The target was a von Hippel-Lindau disease tumour suppressor beta domain-containing protein from Rhodobacterales, possibly a single domain of it.

Target sequence: MKAIFAFLSAGLLAQPFAASAQEIMSVNNMDQSCRNHYPGPSPAGKDIMKVTFLNTRNALVWPAWINQGGFVAVYPEEIPPGGRYTTYTRVGHRWMMIDGSNWECVQHFTIEADTARYRIE

Starting minibinder: MIVILRIRAKPPFPGEPTPELPLSEDLLRRLKRYVRILARRPDVLIVEVEKEDLTAVHAILREAGAYMEIESLN

Here is the predicted structure of the unmutated complex.
Amino acid sequence: MKAIFAFLSAGLLAQPFAASAQEIMSVNNMDQSCRNHYPGPSPAGKDIMKVTFLNTRNALVWPAWINQGGFVAVYPEEIPPGGRYTTYTRVGHRWMMIDGSNWECVQHFTIEADTARYRIE
Amino acid sequence: MIVILRIRAKPPFPGEPTPELPLSEDLLRRLKRYVRILARRPDVLIVEVEKEDLTAVHAILREAGAYMEIESLN
């Protein structure tokens, strides 16, 4: 037997550590500014997933789900500056973030299967 | 400016059917300070509100476990 079991565990440990140590979720920062595009109603959606919205703005934000009729469902939860909001949703669902000071849309997101964290800027 | 709101009880999951909206006398009294009621159905209250009063209405709804649907924002 070659000393290859050391290869199996030692030579590739960096990669297995990535696979076993944590599930790294990418943060989607694609510009979804309300000035340029409003994606319209949420479809029925696909797989259920848990997502986190990170508020990096200096203002309070209200999370809103764009429902299947195209209405903005403004939920009662508030996202303070530096705060997070975690919710269940579905792949393909569309969300809107509303500035708490002026009730204007600041950003919107379409939920993607490979992205569980969304930064509000 | 006048905004039309649909007020509903928050479902446990976005996209699920909204339950009946329990409208206590206290909730209605607090809302009527700011809104004009256009229609009332078991699952929804449809109202008019001035945009500058949205924050006050939102706070009332948060305490009641309800949310608002807005047709459009700028």
């Amino acid at each position: 037997m070659k000393a290859i079991f050391a290869f199996l565990s030692a030579g590739l440990l960096a990669q297995p550590f990535a696979a076993s140590a944590q599930e790294i979720m990418s943060v989607n920062n694609m510009d979804q500014s309300c000035r340029n595009h409003y994606p319209g109603p949420s479809p029925a959606g696909k797989d259920i997933m848990k997502v986190t919205f990170l508020n990096t703005r200096n203002a309070l934000v209200w999370p809103a789900w764009i429902n299947q009729g195209g209405f903005v469902a403004v939920y009662p939860e508030e996202i303070p500056p530096g705060g997070r909001y975690t919710t269940y949703t579905r792949v393909g669902h569309r969300w809107m973030m509303i500035d708490g000071s002026n009730w204007e849309c600041v950003q919107h997101f379409t939920i993607e299967a490979d992205t569980a964290r969304y930064r509000i800027e | 400016m006048i905004v039309i709101l649909r007020i509903r009880a928050k479902p446990p999951f976005p996209g699920e059917p909204t339950p009946e909206l329990p409208l206590s006398e206290d909730l209605l009294r607090r809302l009527k300070r700011y809104v004009r009621i256009l229609a009332r159905r078991p699952d929804v209250l449809i109202v008019e509100v001035e945009k500058e009063d949205l924050t006050a209405v939102h706070a009332i709804l948060r305490e009641a476990g309800a949310y608002m649907e807005i047709e459009s924002l700028n």

All structures and outcomes described here were computed, and none was measured in an experiment.

## Variant 1

With H58Y in its second helix and A66W, M68I and E69Y in its fourth strand, the binder was predicted to bind far worse. H58 had lain against the target's W62, P76 and W103 and hydrogen-bonded to the backbone of Y75. M68 had paired backbones with the target's V74, and E69 had hydrogen-bonded to its N67. The variant could not be placed reliably. Larger rings may have crowded the interface, but no single mutation could be blamed.

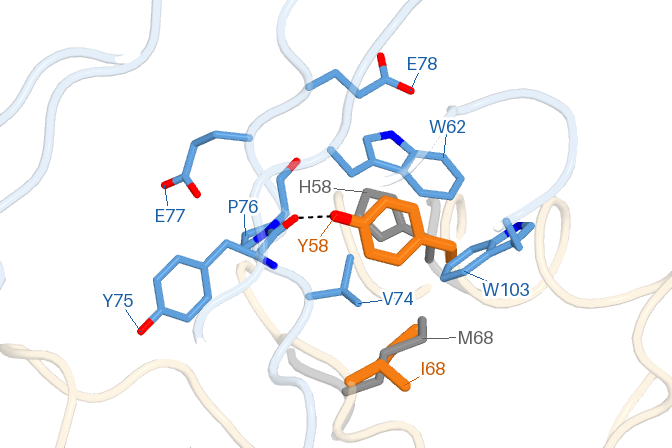
H58Y and M68I near the target's W62, V74, Y75, P76 and W103, with old side chains gray, new ones orange and target residues blue. Dashes in these pictures mark polar contacts in a single prediction; the text goes by what most predictions agree on, which may be fewer bonds.

## Variant 2

I70V, in the fourth strand of the starting design, improved predicted binding. Valine kept the backbone hydrogen bond to the target's V72 but gave up isoleucine's contacts with V74 and W103. Both side chains are β-branched and suit a strand, though the lost contacts did not explain the gain. This became the best design so far.

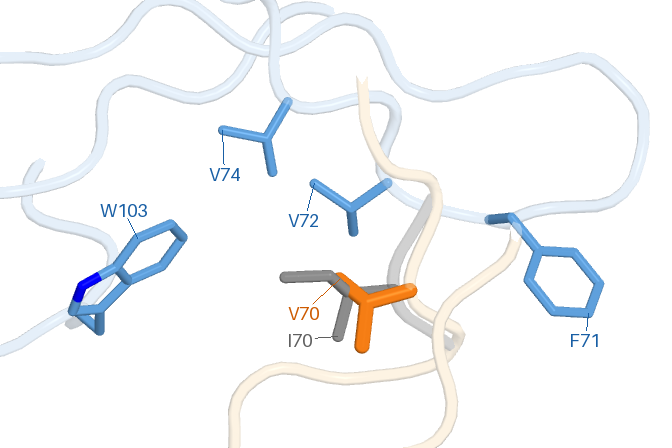
I70V beside the target's V72, V74 and W103.

## Variant 3

Adding A66R at the start of that strand gave a design expected to be a much weaker binder. Alanine had only grazed the target's P76, and with arginine no dependable complex emerged. Since the variant with tryptophan here had fared similarly, the position probably had little room for a large side chain.

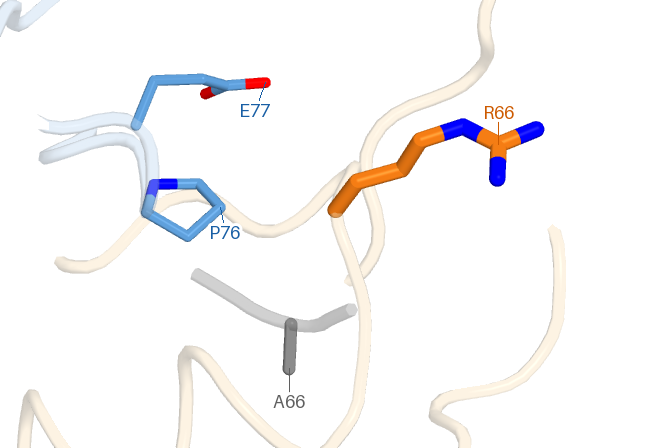
A66R, laid onto the earlier design's pose, near the target's P76 and E77.

## Variant 4

The combination of K10R and E71Y in loops, T55N in the second helix and the reversion V70I sharply reduced predicted binding. K10 had rested on the target's Y75 and P76 and formed a salt bridge with E77, whereas arginine found no lasting partner despite its like charge. The binder's H58 also lost its bond to the Y75 backbone. These losses may have outweighed I70's renewed contact with V74 and W103.

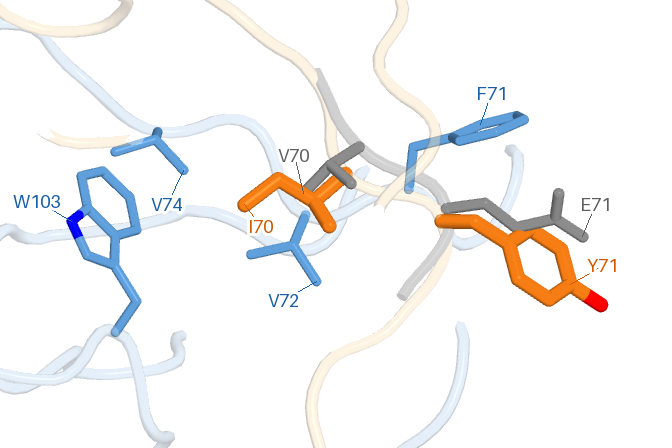
V70I and E71Y with the target's F71, V72, V74 and W103.

## Variant 5

Two loop mutations flanking the fourth strand, G65N and E71R, produced a design predicted to bind better. Asparagine brushed the target's P76, where glycine had made no stable contact. Arginine lay against the target's F71, as glutamate had, and added a hydrogen bond to the backbone of G69. Its long hydrogen-bond-donating side chain plausibly suited a ring next to an exposed backbone, although either mutation could have supplied the gain. Both were carried forward with I70V.

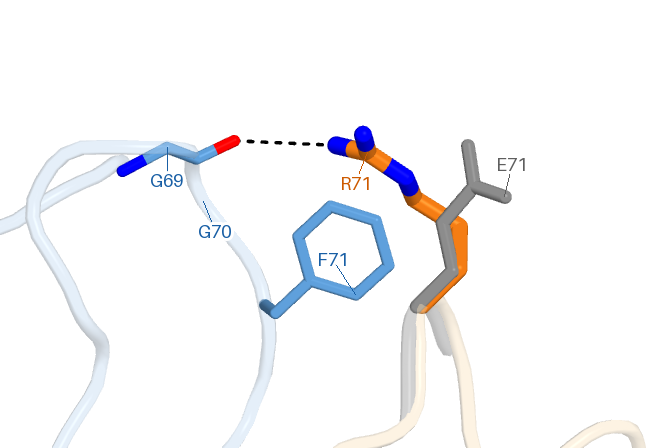
E71R beside the target's G69 and F71.

## Variant 6

Predicted binding fell steeply with the loop mutations K10T, F13S and R71Y and the strand mutation M68L. Threonine lost the salt bridge to the target's E77. F13 had spanned the target's I48, Y88, T89 and R90, but the small, polar serine reached only Y88. Leucine kept the backbone pairing with V74 without the side-chain contact, tyrosine lost the bond to G69, and the binder shifted on the target.

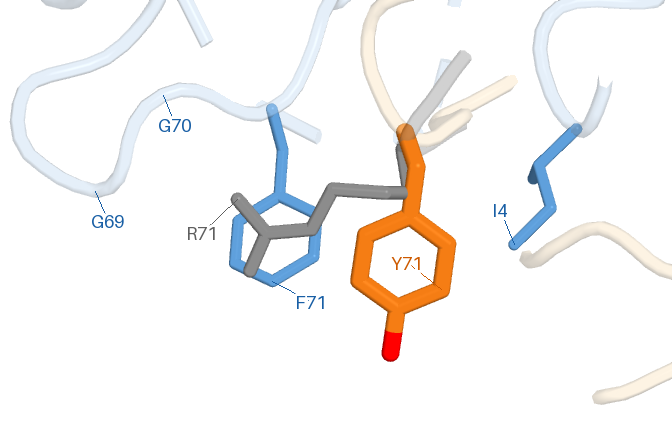
R71Y near the target's G69 and F71.

## Variant 7

P12D, in the loop after the first strand, left predicted binding essentially unchanged. Neither proline nor aspartate engaged the target consistently, which probably explained why a new charge was tolerated. The mutation was not kept.

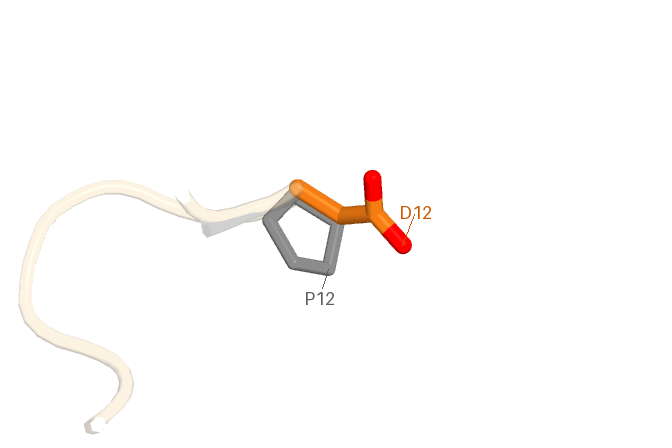
P12D, with no target residue close enough to be drawn.

## Variant 8

A variant carrying T55E and H58R in the second helix, along with V70I and R71Y, was expected to be a far weaker binder. R58 retained histidine's contacts and added bonds to the target's P76 and E77 backbone and a salt bridge with E78. However, E55 lost threonine's hydrogen bond to the target's W103, and Y71 lost the bond to G69. Extra polar contacts therefore did not guarantee a better prediction, perhaps because bonds on exposed loops must compete with water.

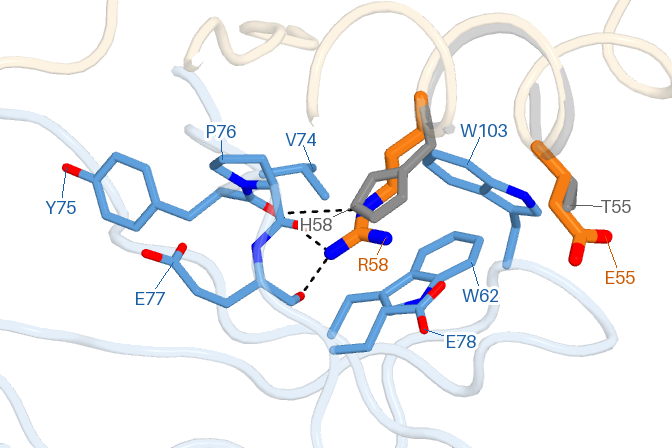
H58R and T55E among the target's W62, P76, E77, E78 and W103.

## Variant 9

With K10D and F13R in the loop after the first strand, the binder was predicted to bind much worse. Aspartate replaced the partner of the target's E77 with a like charge and lost touch with the target. Arginine merely skimmed Y75 and Y88, abandoning I48, T89 and R90. A positive charge was probably a poor match for that partly hydrophobic patch, which already held an arginine.

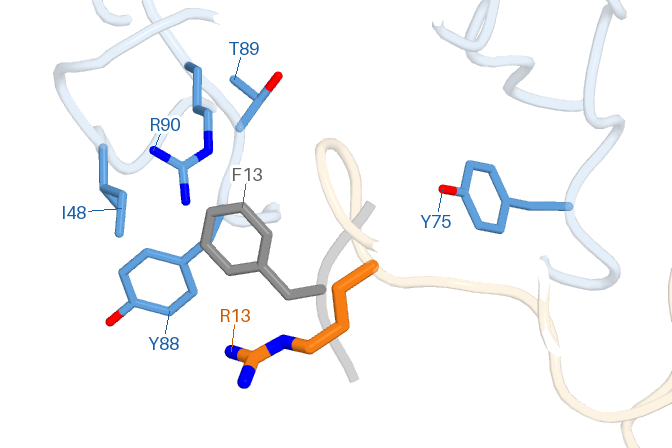
F13R near the target's I48, Y75, Y88, T89 and R90.

## Variant 10

L54F, in the second helix, made no appreciable difference to predicted binding. Phenylalanine met the target's W103 just as leucine had, while the binder's M68 lost side-chain contact with V74. Either hydrophobic residue appeared adequate against the tryptophan, and leucine stayed.

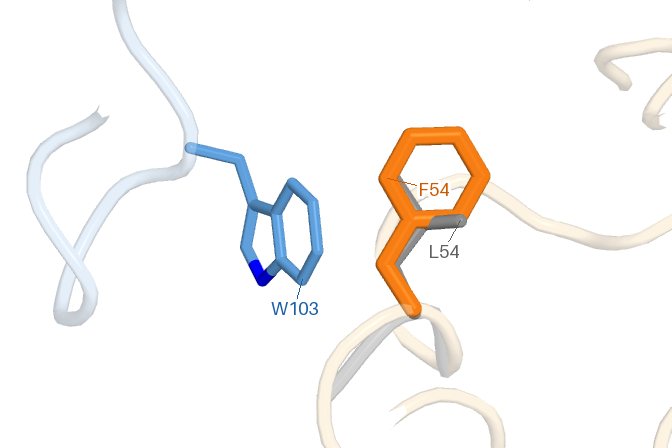
L54F against the target's W103.

## Variant 11

Together, K10W in the loop, R62Y in the second helix, and E69W and V70M in the fourth strand greatly reduced predicted binding. No trustworthy binding mode was found. K10 and R62 had formed salt bridges with the target's E77 and E78, which neutral aromatic rings could not replace. Added bulk in the pairing strand may also have contributed.

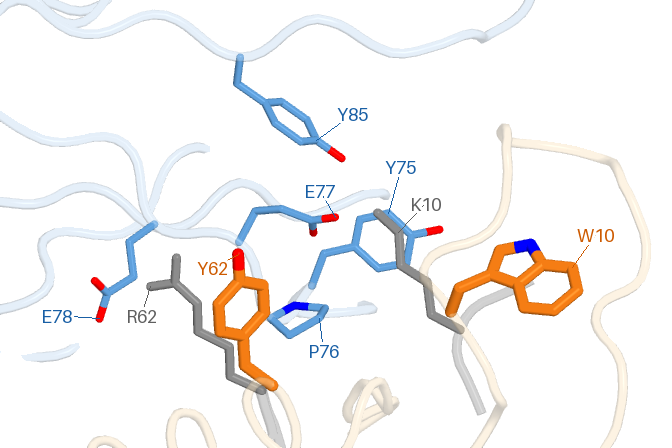
K10W and R62Y, laid onto the earlier design's pose, near the target's P76, E77 and E78.

## Variant 12

The design with S72N, near the binder's C-terminus, was predicted to bind about as well as the best design so far. One small polar residue replaced another, and neither held a contact with the target. Serine was retained.

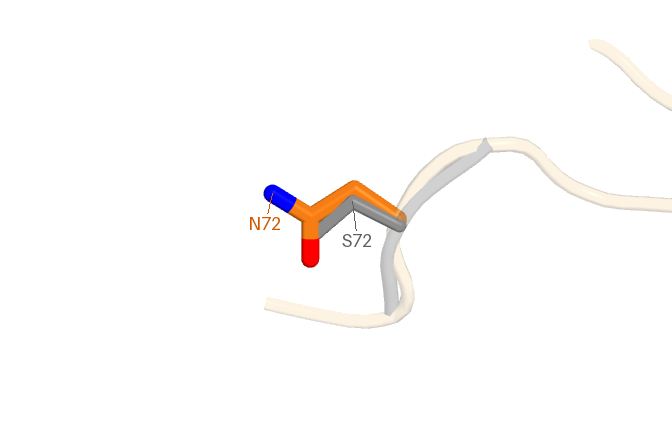
S72N, with no target residue near enough to be shown.

## Variant 13

The loop mutations K10R, P14S, R71H and L73N gave what was expected to be a much weaker binder. This time R10 kept the salt bridge to the target's E77, and S14 added hydrogen bonds to T89 and H93. The polar N73, however, lost leucine's hydrophobic contact with the target's I98, H71 lost the bond to G69, and the binder's H58 left W103. New contacts around the target's A19 to I24 apparently did not compensate.

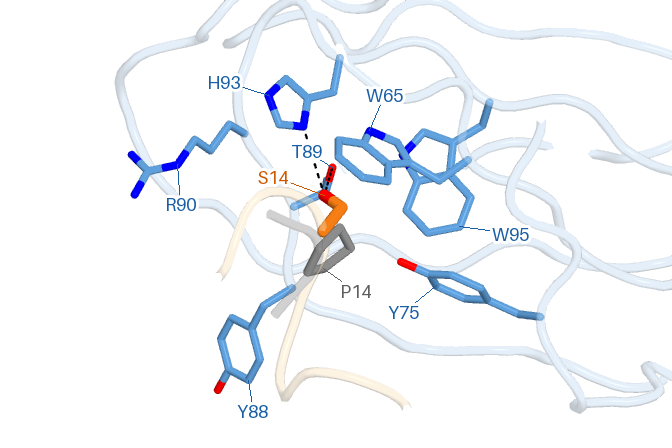
P14S among the target's W65, T89, H93 and W95.

## Variant 14

E69D, in the fourth strand, reduced predicted binding. Glutamate had lain against the target's A73, whereas the shorter aspartate touched F71 instead. With the charge unchanged, the likely causes were the missing methylene and aspartate's poorer fit to a β-strand.

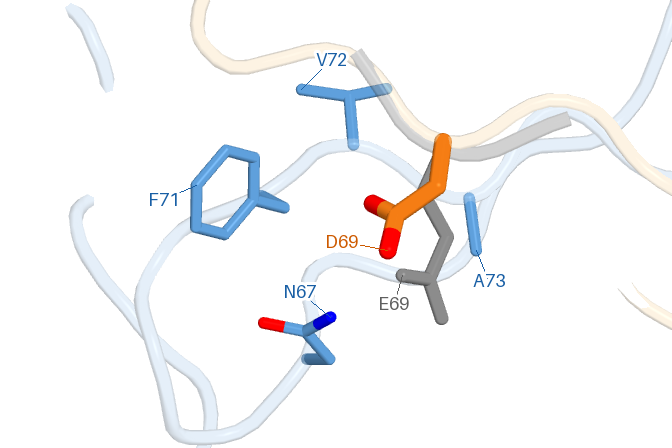
E69D near the target's F71 and A73.

## Variant 15

Predicted binding improved when the loop mutations F13I and P14A were combined with Y67V and V70I in the fourth strand. Isoleucine 13 still covered the target's I48, Y88 and T89. Alanine kept proline's contacts with W65 and W95, reached T89 and formed a backbone hydrogen bond with Y88, plausibly because it has the amide hydrogen that proline lacks. The strand-favoring V67 traded contact with the target's A73 for V74, and I70 stayed paired with V72. The individual contributions were unresolved, and all four mutations were carried forward.

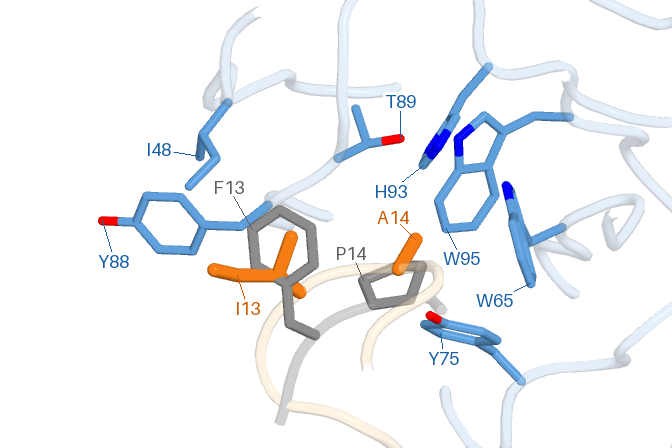
P14A and F13I with the target's I48, W65, Y88, T89 and W95.

## Variant 16

With P12A in the same loop, predicted binding was about the same. Alanine, like proline, made only glancing contact with the target's Y88, consistent with a position at the edge of the interface. The mutation was not adopted.

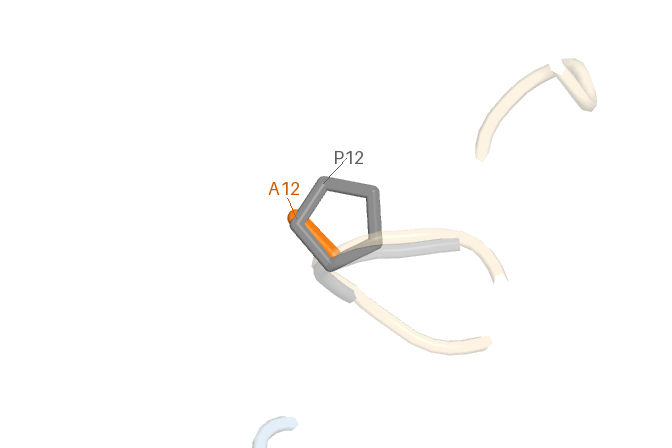
P12A, with no target residue within drawing range.

## The overall best design

Variant 15 was the best overall and was predicted to bind far better than the starting design. It carried F13I, P14A, G65N, Y67V and E71R, with position 70 restored to isoleucine.

Final sequence: MIVILRIRAKPPIAGEPTPELPLSEDLLRRLKRYVRILARRPDVLIVEVEKEDLTAVHAILREANAVMEIRSLN

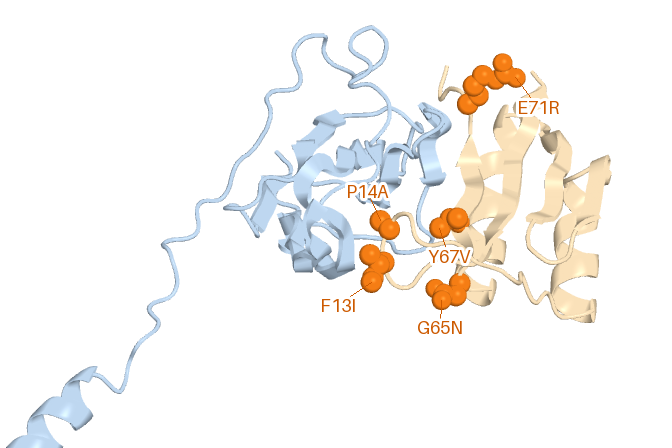
The final complex, with the target pale blue, the binder pale orange and side chains that differ from the start as orange spheres.

## What the target favored

The predictions favored a binder strand paired through M68 and I70 with the target's V74 and V72. Valine or isoleucine suited position 70, valine was accommodated at 67, and glutamate outperformed aspartate at 69. Beyond the strand, the best design placed R71 against the target's F71 and L73 against I98.

In the binder's helix, the predictions favored keeping a hydrophobic residue at 54, threonine at 55 and histidine at 58 around the target's W103. Positive side chains, K10 and R62, matched the target's E77 and E78. The binder's loop did best with a hydrophobic residue at 13 against I48 and Y88, and alanine at 14 against W65 and W95. Positions 12 and 72 tolerated the substitutions tried.

The clearest things to avoid were a large side chain at 66 and aspartate at 69. Removing the positive charge at 10, making 13 polar or placing tyrosine at 71 also accompanied much weaker predicted binding, though only in combination with other mutations.